User: The target is a bacterial type II toxin-antitoxin system HicA family toxin: MTSVEKLFDRFLNCPSGLRYVEIERVLIYVGFQKILAKGSHVKFKHCNLKSDLIIPVHGNDCKSFYKIYVAKIVKKLMYEKSKK

The starting minibinder, 73 residues long, is: GEEEGEEDYTPEDRKAMNEFIRESIEELRQGDYDSLPLLKRLKNEGRAEVLDPEVREEFKEVLAEVEAKLAQQ

A model of the two together, with the target as the first chain:
Amino acid sequence: MTSVEKLFDRFLNCPSGLRYVEIERVLIYVGFQKILAKGSHVKFKHCNLKSDLIIPVHGNDCKSFYKIYVAKIVKKLMYEKSKK
Amino acid sequence: GEEEGEEDYTPEDRKAMNEFIRESIEELRQGDYDSLPLLKRLKNEGRAEVLDPEVREEFKEVLAEVEAKLAQQ
């Protein structure tokens, strides 16, 4: 099992346990494209998501609320894909 | 200003968080409980305090309603 597959598993179960850089790897793995970091904000885009995903990152991490927020978005995207 | 104080949530952060919770409430009302563990974690970590009072109240009410409903099953 690859490290990103392990991170994805952990992310879905306990997103608050991941550091920002690990979350970024998961986002890229599931199809997000990192577009532009503006100061402390990192923006991501996904072809199945109408709104851009923006994550405030301070130092080497982001706040737990955003980790849970992102996890919910990813779960929603994966649910929509499986319903095809 | 560069206000980062103890409460690192900007107006933009609060807006995003309120929108996220409103969507989550709608999902719960429709019987989608897949995110329930994540939502309960968010509440337990004390992050609900950043929500607008009206959104926070509705969130707590809906979580309680869902838990009561599941307890009857």
């Amino acid at each position: 099992m690859t490290s990103v597959e392990k991170l994805f598993d952990r992310f879905l179960n306990c997103p608050s346990g991941l550091r920002y850089v690990e979350i970024e790897r998961v986002l890229i793995y599931v199809g997000f494209q990192k577009i532009l970091a503006k100061g402390s904000h990192v923006k991501f885009k996904h072809c199945n998501l109408k709104s851009d995903l923006i994550i405030p990152v301070h130092g080497n991490d982001c706040k737990s609320f955003y980790k849970i927020y992102v996890a919910k978005i990813v779960k929603k995207l994966m649910y929509e894909k499986s319903k095809k | 200003g560069e206000e980062e104080g103890e409460e690192d949530y900007t107006p933009e952060d609060r807006k995003a968080m309120n929108e996220f919770i409103r969507e989550s409430i709608e999902e719960l009302r429709q019987g989608d409980y897949d995110s329930l563990p994540l939502l309960k974690r968010l509440k337990n970590e004390g992050r609900a305090e950043v929500l607008d009072p009206e959104v926070r109240e509705e969130f707590k009410e809906v979580l309680a309603e869902v838990e009561a409903k599941l307890a009857q099953q």

Where do they meet?

Model: On a mostly helical target surface, where Phe65, Tyr66, Ile68 and Tyr69 lie among Lys63, Lys72 and Lys76. The binder's first helix covers the aromatic patch with Met17 and Phe20, and pairs Glu27 with target Lys72 and Lys76. Its second helix adds Leu38 and Leu42 against target Ile68. All structures and outcomes here are computed predictions, not measurements.

User: What does p.Asp13Glu do?

Model: It is predicted to be neutral, so the starting sequence remains the working design. In the first helix, Asp13 rests against target Tyr66 and hydrogen-bonds to it. The longer glutamate bonds to target His41 instead, perhaps an even trade.

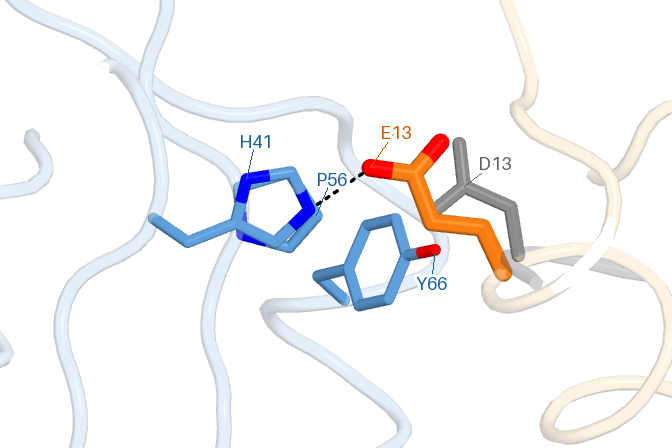
Binder p.Asp13Glu, with the old side chain gray, the new one orange, and target His41, Pro56 and Tyr66 blue. The close-ups each come from a single predicted structure, whose polar contacts are dashed; the description keeps to bonds found in a majority of the models.

User: And p.Leu38Ile, in the second helix?

Model: That design ranks worse. Leucine fits against target Pro15 and Ile68, whereas the isoleucine variant cannot be placed reliably. Both are hydrophobic, so branching closer to the backbone may be the difficulty.

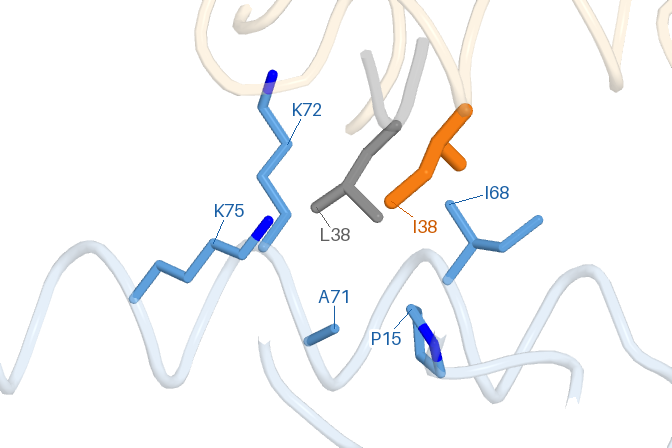
Binder p.Leu38Ile with target Pro15, Ile68, Ala71, Lys72 and Lys75.

User: How about p.Ser24Asn?

Model: It is expected to reduce affinity. This first-helix serine only grazes target Lys72, and with asparagine the binding arrangement becomes uncertain. The amide may need more room, though so faint a contact explains little.

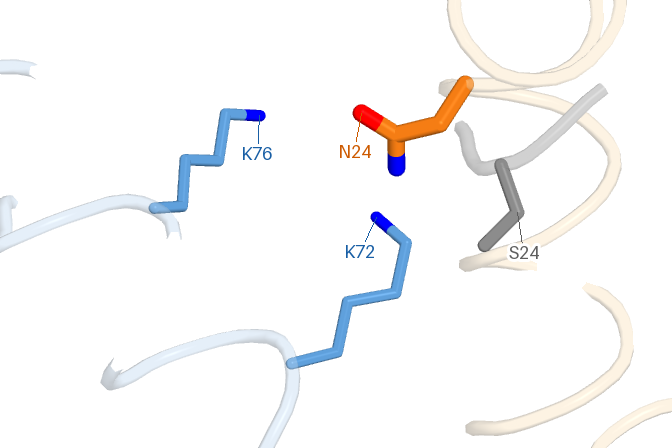
Binder p.Ser24Asn, overlaid on the earlier pose, with target Lys72 and Lys76.

User: What happens with p.Tyr9Lys?

Model: The mutation is predicted to be deleterious. Tyr9, in the binder's opening loop, lies against target Lys63, and the variant has no dependable placement. Exchanging a ring for a positive charge beside that lysine plausibly replaces packing with repulsion.

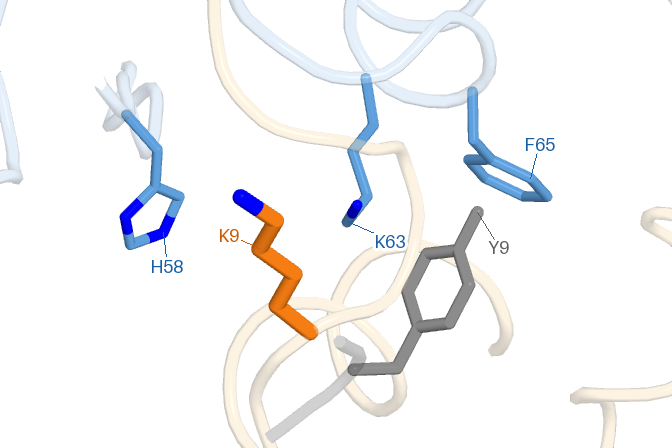
Binder p.Tyr9Lys, overlaid on the earlier pose, with target His58, Lys63 and Phe65.

User: What about p.Asp8Leu + p.Phe20His + p.Glu27Gln + p.Arg41Lys?

Model: Together they rank worse, and no convincing complex emerges. Originally, loop residue Asp8 touches target Lys63, Phe20 nestles among target Phe65, Ile68, Tyr69 and Lys72, and Glu27 makes its salt bridges. Arg41, in the second helix, only skims the target. A smaller, more polar ring and a lost negative charge could both hurt, but neither is isolated.

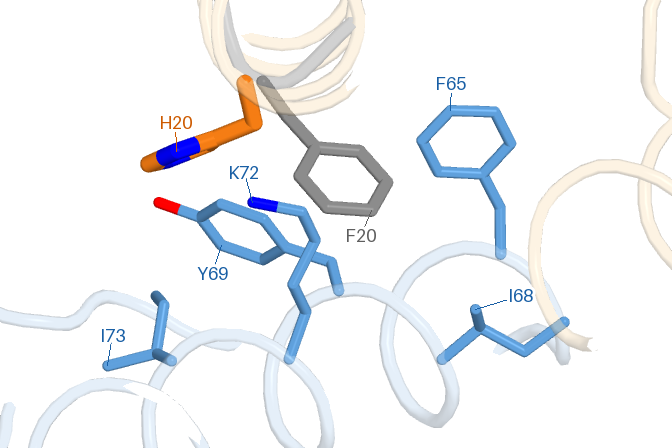
Binder p.Phe20His, overlaid on the earlier pose, with target Phe65, Ile68, Tyr69 and Lys72.

User: And p.Asp34Met?

Model: It is expected to enhance affinity, and this becomes the working design. In the loop before the second helix, aspartate hardly reaches target Lys75, while methionine lies against target Lys75, Lys76 and Tyr79. Lysines have long hydrocarbon stems, which, together with the tyrosine ring, probably suit a flexible nonpolar partner. Elsewhere, binder Arg41 gains a hydrogen bond to the target's Asn13 backbone, and binder Leu42 loses contact with target Phe65.

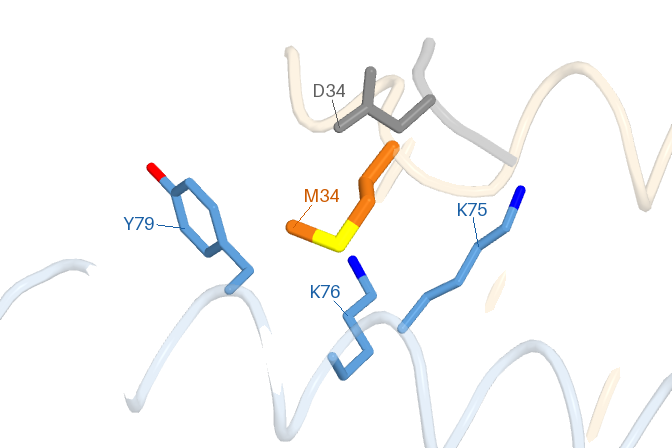
Binder p.Asp34Met with target Lys75, Lys76 and Tyr79.

User: What does p.Asp32Leu do in the same loop?

Model: It ranks about the same and is not kept. Aspartate's salt bridge to target Lys76 disappears, leucine finds no lasting partner, and binder Leu38 loses contact with target Lys72. That bridge therefore seems dispensable.

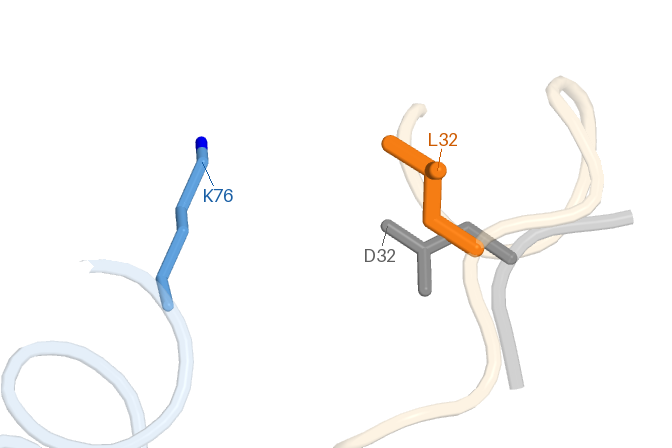
Binder p.Asp32Leu with target Lys76.

User: How does p.Ser24Asn fare on this working design?

Model: It ranks far worse. Here the serine hydrogen-bonds to target Lys72, and the asparagine variant again lacks a trustworthy pose. A short hydroxyl side chain may fit where a longer amide cannot.

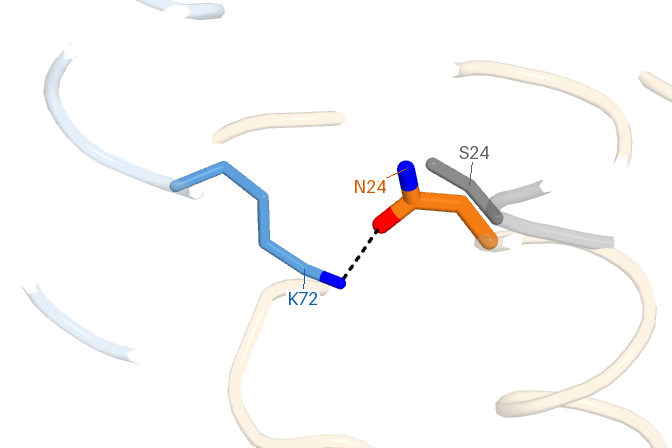
Binder p.Ser24Asn with target Lys72.

User: And p.Asp13Glu in this background?

Model: This time it is predicted to be deleterious. Aspartate now has a salt bridge to target Lys63 and a hydrogen bond to target Tyr66. Glutamate loses both, merely resting against target Pro56 and Tyr66. Binder Ser24 also loses its hydrogen bond. The same mutation may cost more when there is more to disrupt.

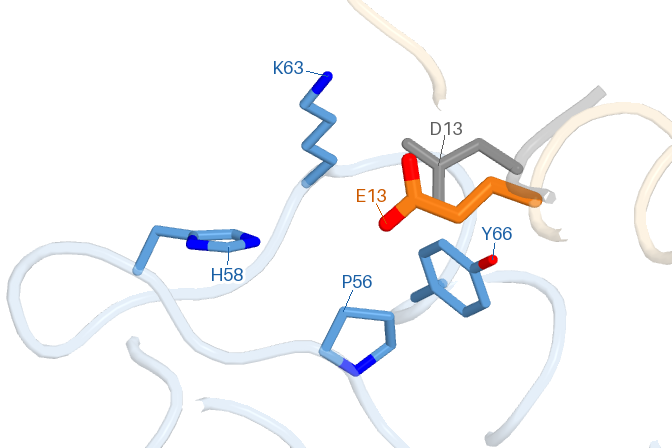
Binder p.Asp13Glu with target Pro56, His58, Lys63 and Tyr66.

User: What about p.Met34Ala?

Model: Reduced affinity is expected, so methionine stays. Alanine makes a backbone hydrogen bond to target Lys75 but gives up the packing against target Lys75, Lys76 and Tyr79. Polar links from binder Ser24 and Asp32 also vanish. This supports the idea that methionine's reach matters.

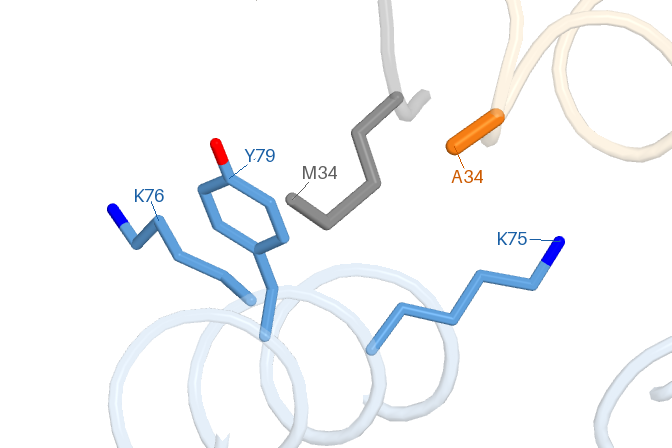
Binder p.Met34Ala with target Lys75, Lys76 and Tyr79.

User: How does p.Phe20Tyr compare?

Model: It is predicted to be strongly deleterious. Phenylalanine sits among target Phe65, Tyr69 and Lys72, and the variant cannot be positioned with confidence. Tyrosine adds only a hydroxyl, suggesting that this spot lacks either room or a partner for it.

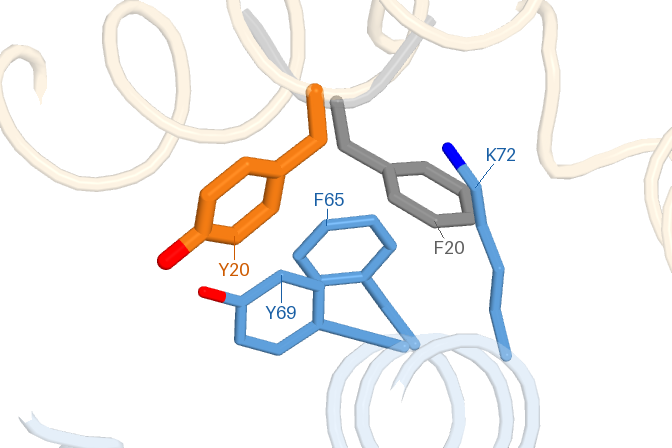
Binder p.Phe20Tyr, overlaid on the earlier pose, with target Phe65, Tyr69 and Lys72.

User: And p.Glu23Lys, in the first helix?

Model: The design ranks worse. Either residue only brushes target Lys72, so direct contacts say little. Charge reversal near the target's lysines may be unfavorable. Meanwhile, binder Met34 loses contact with target Lys75, although binder Leu42 regains target Phe65.

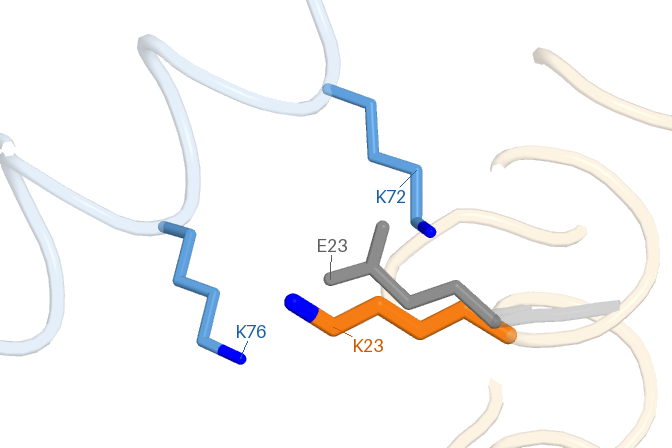
Binder p.Glu23Lys with target Lys72 and Lys76.

User: What comes of p.Asp8Tyr + p.Phe20Leu + p.Arg41Lys + p.Glu45Leu?

Model: This set is expected to reduce affinity greatly, and its pose is unresolved. Beforehand, Asp8 has a backbone hydrogen bond to target Lys63, Phe20 covers the aromatic patch, Arg41 meets target Asn13 and Cys14, and second-helix Glu45 lightly touches target Ser16, Ser64 and Ile68. Losing the phenyl ring is a plausible cause, but the other mutations could contribute.

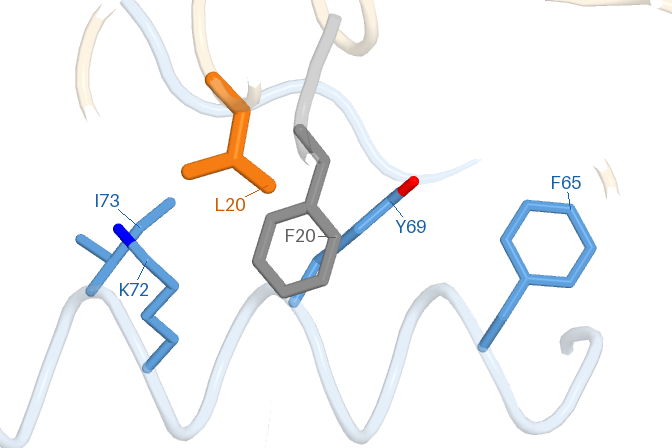
Binder p.Phe20Leu with target Phe65, Tyr69, Lys72 and Ile73.

User: What about p.Ser24Thr?

Model: The prediction is neutral, and serine stays. Threonine preserves the hydrogen bond to target Lys72, with some packing rearranged elsewhere. Set beside asparagine, it suggests a preference for a small hydroxyl-bearing residue.

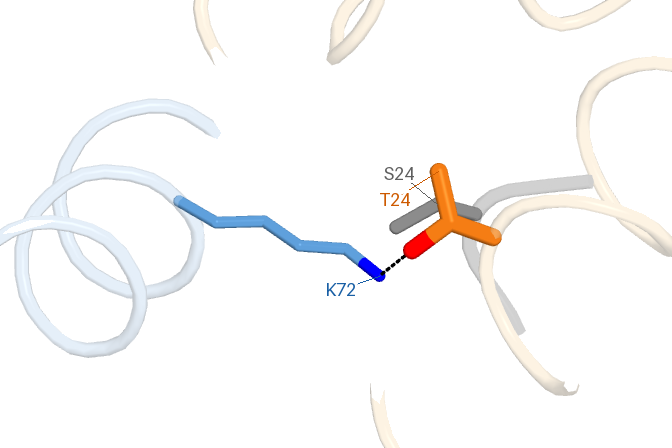
Binder p.Ser24Thr with target Lys72.

User: And p.Asp13Glu + p.Ala16Phe + p.Ile21Val + p.Arg41Asn?

Model: The combination ranks better, and all four enter the working design. In the first helix, Ala16 scarcely reaches the target, whereas Phe16 lies against target Phe65, Tyr66 and Tyr69. Asn41 gives up arginine's bond to target Asn13, but hydrogen-bonds to the backbone and side chain of target Ser16 and touches target Cys14 and Ile68. Glu13 retains aspartate's contacts, and position 21 stays off the interface. The binder's opening loop also gains contacts with target Lys63 and Phe65, while its Asp32 salt bridge goes. Aromatic packing and the new hydrogen bonds are likely contributors, but no single mutation can be credited.

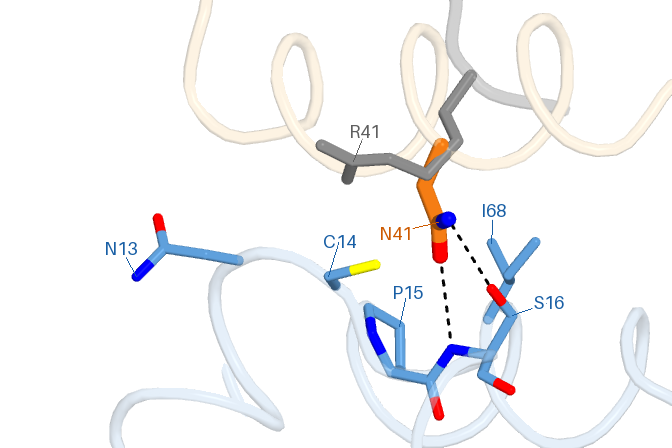
Binder p.Arg41Asn with target Asn13, Cys14, Pro15, Ser16 and Ile68.

User: What does p.Arg47Ile do?

Model: It is predicted to be strongly beneficial and is carried forward. In the loop after the second helix, arginine hydrogen-bonds to target Ser64, whereas isoleucine presses against target Ser64 and Phe65. A compact hydrophobic group probably suits that ring better, and removing a positive charge near a lysine-rich surface may also help.

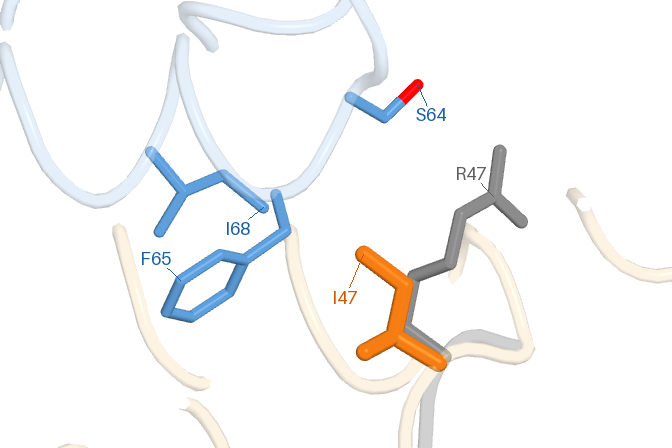
Binder p.Arg47Ile with target Ser64, Phe65 and Ile68.

User: How about p.Glu54Asp?

Model: Affinity is expected to stay about the same, and the working design is unchanged. Neither residue at this third-helix position engages the target steadily, and the charge is conserved.

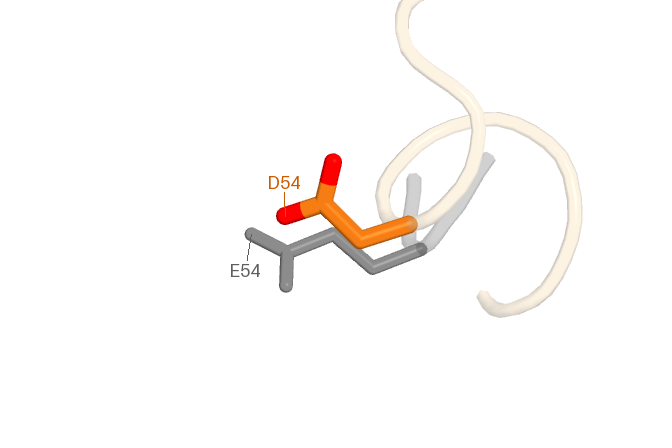
Binder p.Glu54Asp, with no target residue near enough to draw.

User: And p.Leu42Arg?

Model: It ranks far worse, so leucine stays. Leucine covers target Ile68 from the second helix, while arginine makes no stable contact. Neighboring binder Asn41 also loses its hold on target Cys14 and the Ser16 backbone. A long charged group seems ill suited to this nonpolar spot.

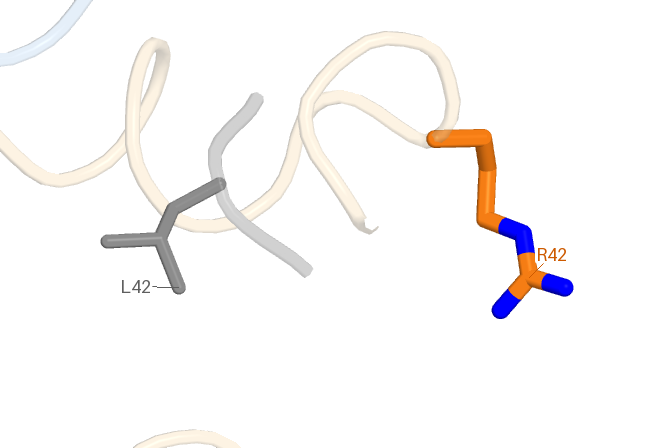
Binder p.Leu42Arg, with the old binder overlaid on the new pose and no target residue near enough to draw.

User: Which design ranks best overall?

Model: The one carrying p.Asp13Glu + p.Ala16Phe + p.Ile21Val + p.Asp34Met + p.Arg41Asn + p.Arg47Ile. It ranks far better than the start, and its interface is predicted with confidence.

Its sequence is: GEEEGEEDYTPEERKFMNEFVRESIEELRQGDYMSLPLLKNLKNEGIAEVLDPEVREEFKEVLAEVEAKLAQQ

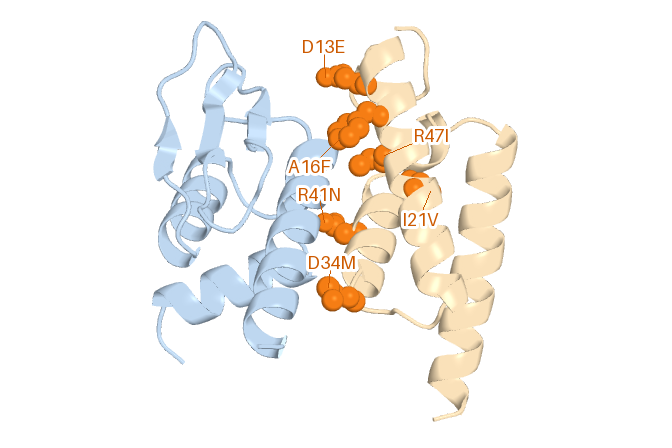
The whole final complex, with the target pale blue, the binder pale orange, and side chains that differ from the start as orange spheres.

User: What does this target want from a binder?

Model: The predictions favor nonpolar cover over target Phe65, Ile68 and Tyr69, supplied by binder Phe16, Met17, Phe20, Leu42 and Ile47, with Leu38 extending it to target Pro15. They also favor a long nonpolar side chain at binder position 34, reaching target Lys75, Lys76 and Tyr79.

Around that core, they favor acidic and small polar groups. Binder Glu13 pairs with target Lys63, although glutamate alone shows no advantage over aspartate. Binder Glu23 and Glu27 pair with target Lys76, and Glu27 also with Lys72. Serine or threonine suits binder position 24, while binder Asn41 and Glu45 hydrogen-bond to target Ser16.

They disfavor positive charge at binder positions 9, 23 and 42, asparagine at 24 and alanine at 34. Even the conservative p.Phe20Tyr and p.Leu38Ile rank worse, so side-chain shape appears to matter alongside chemical class.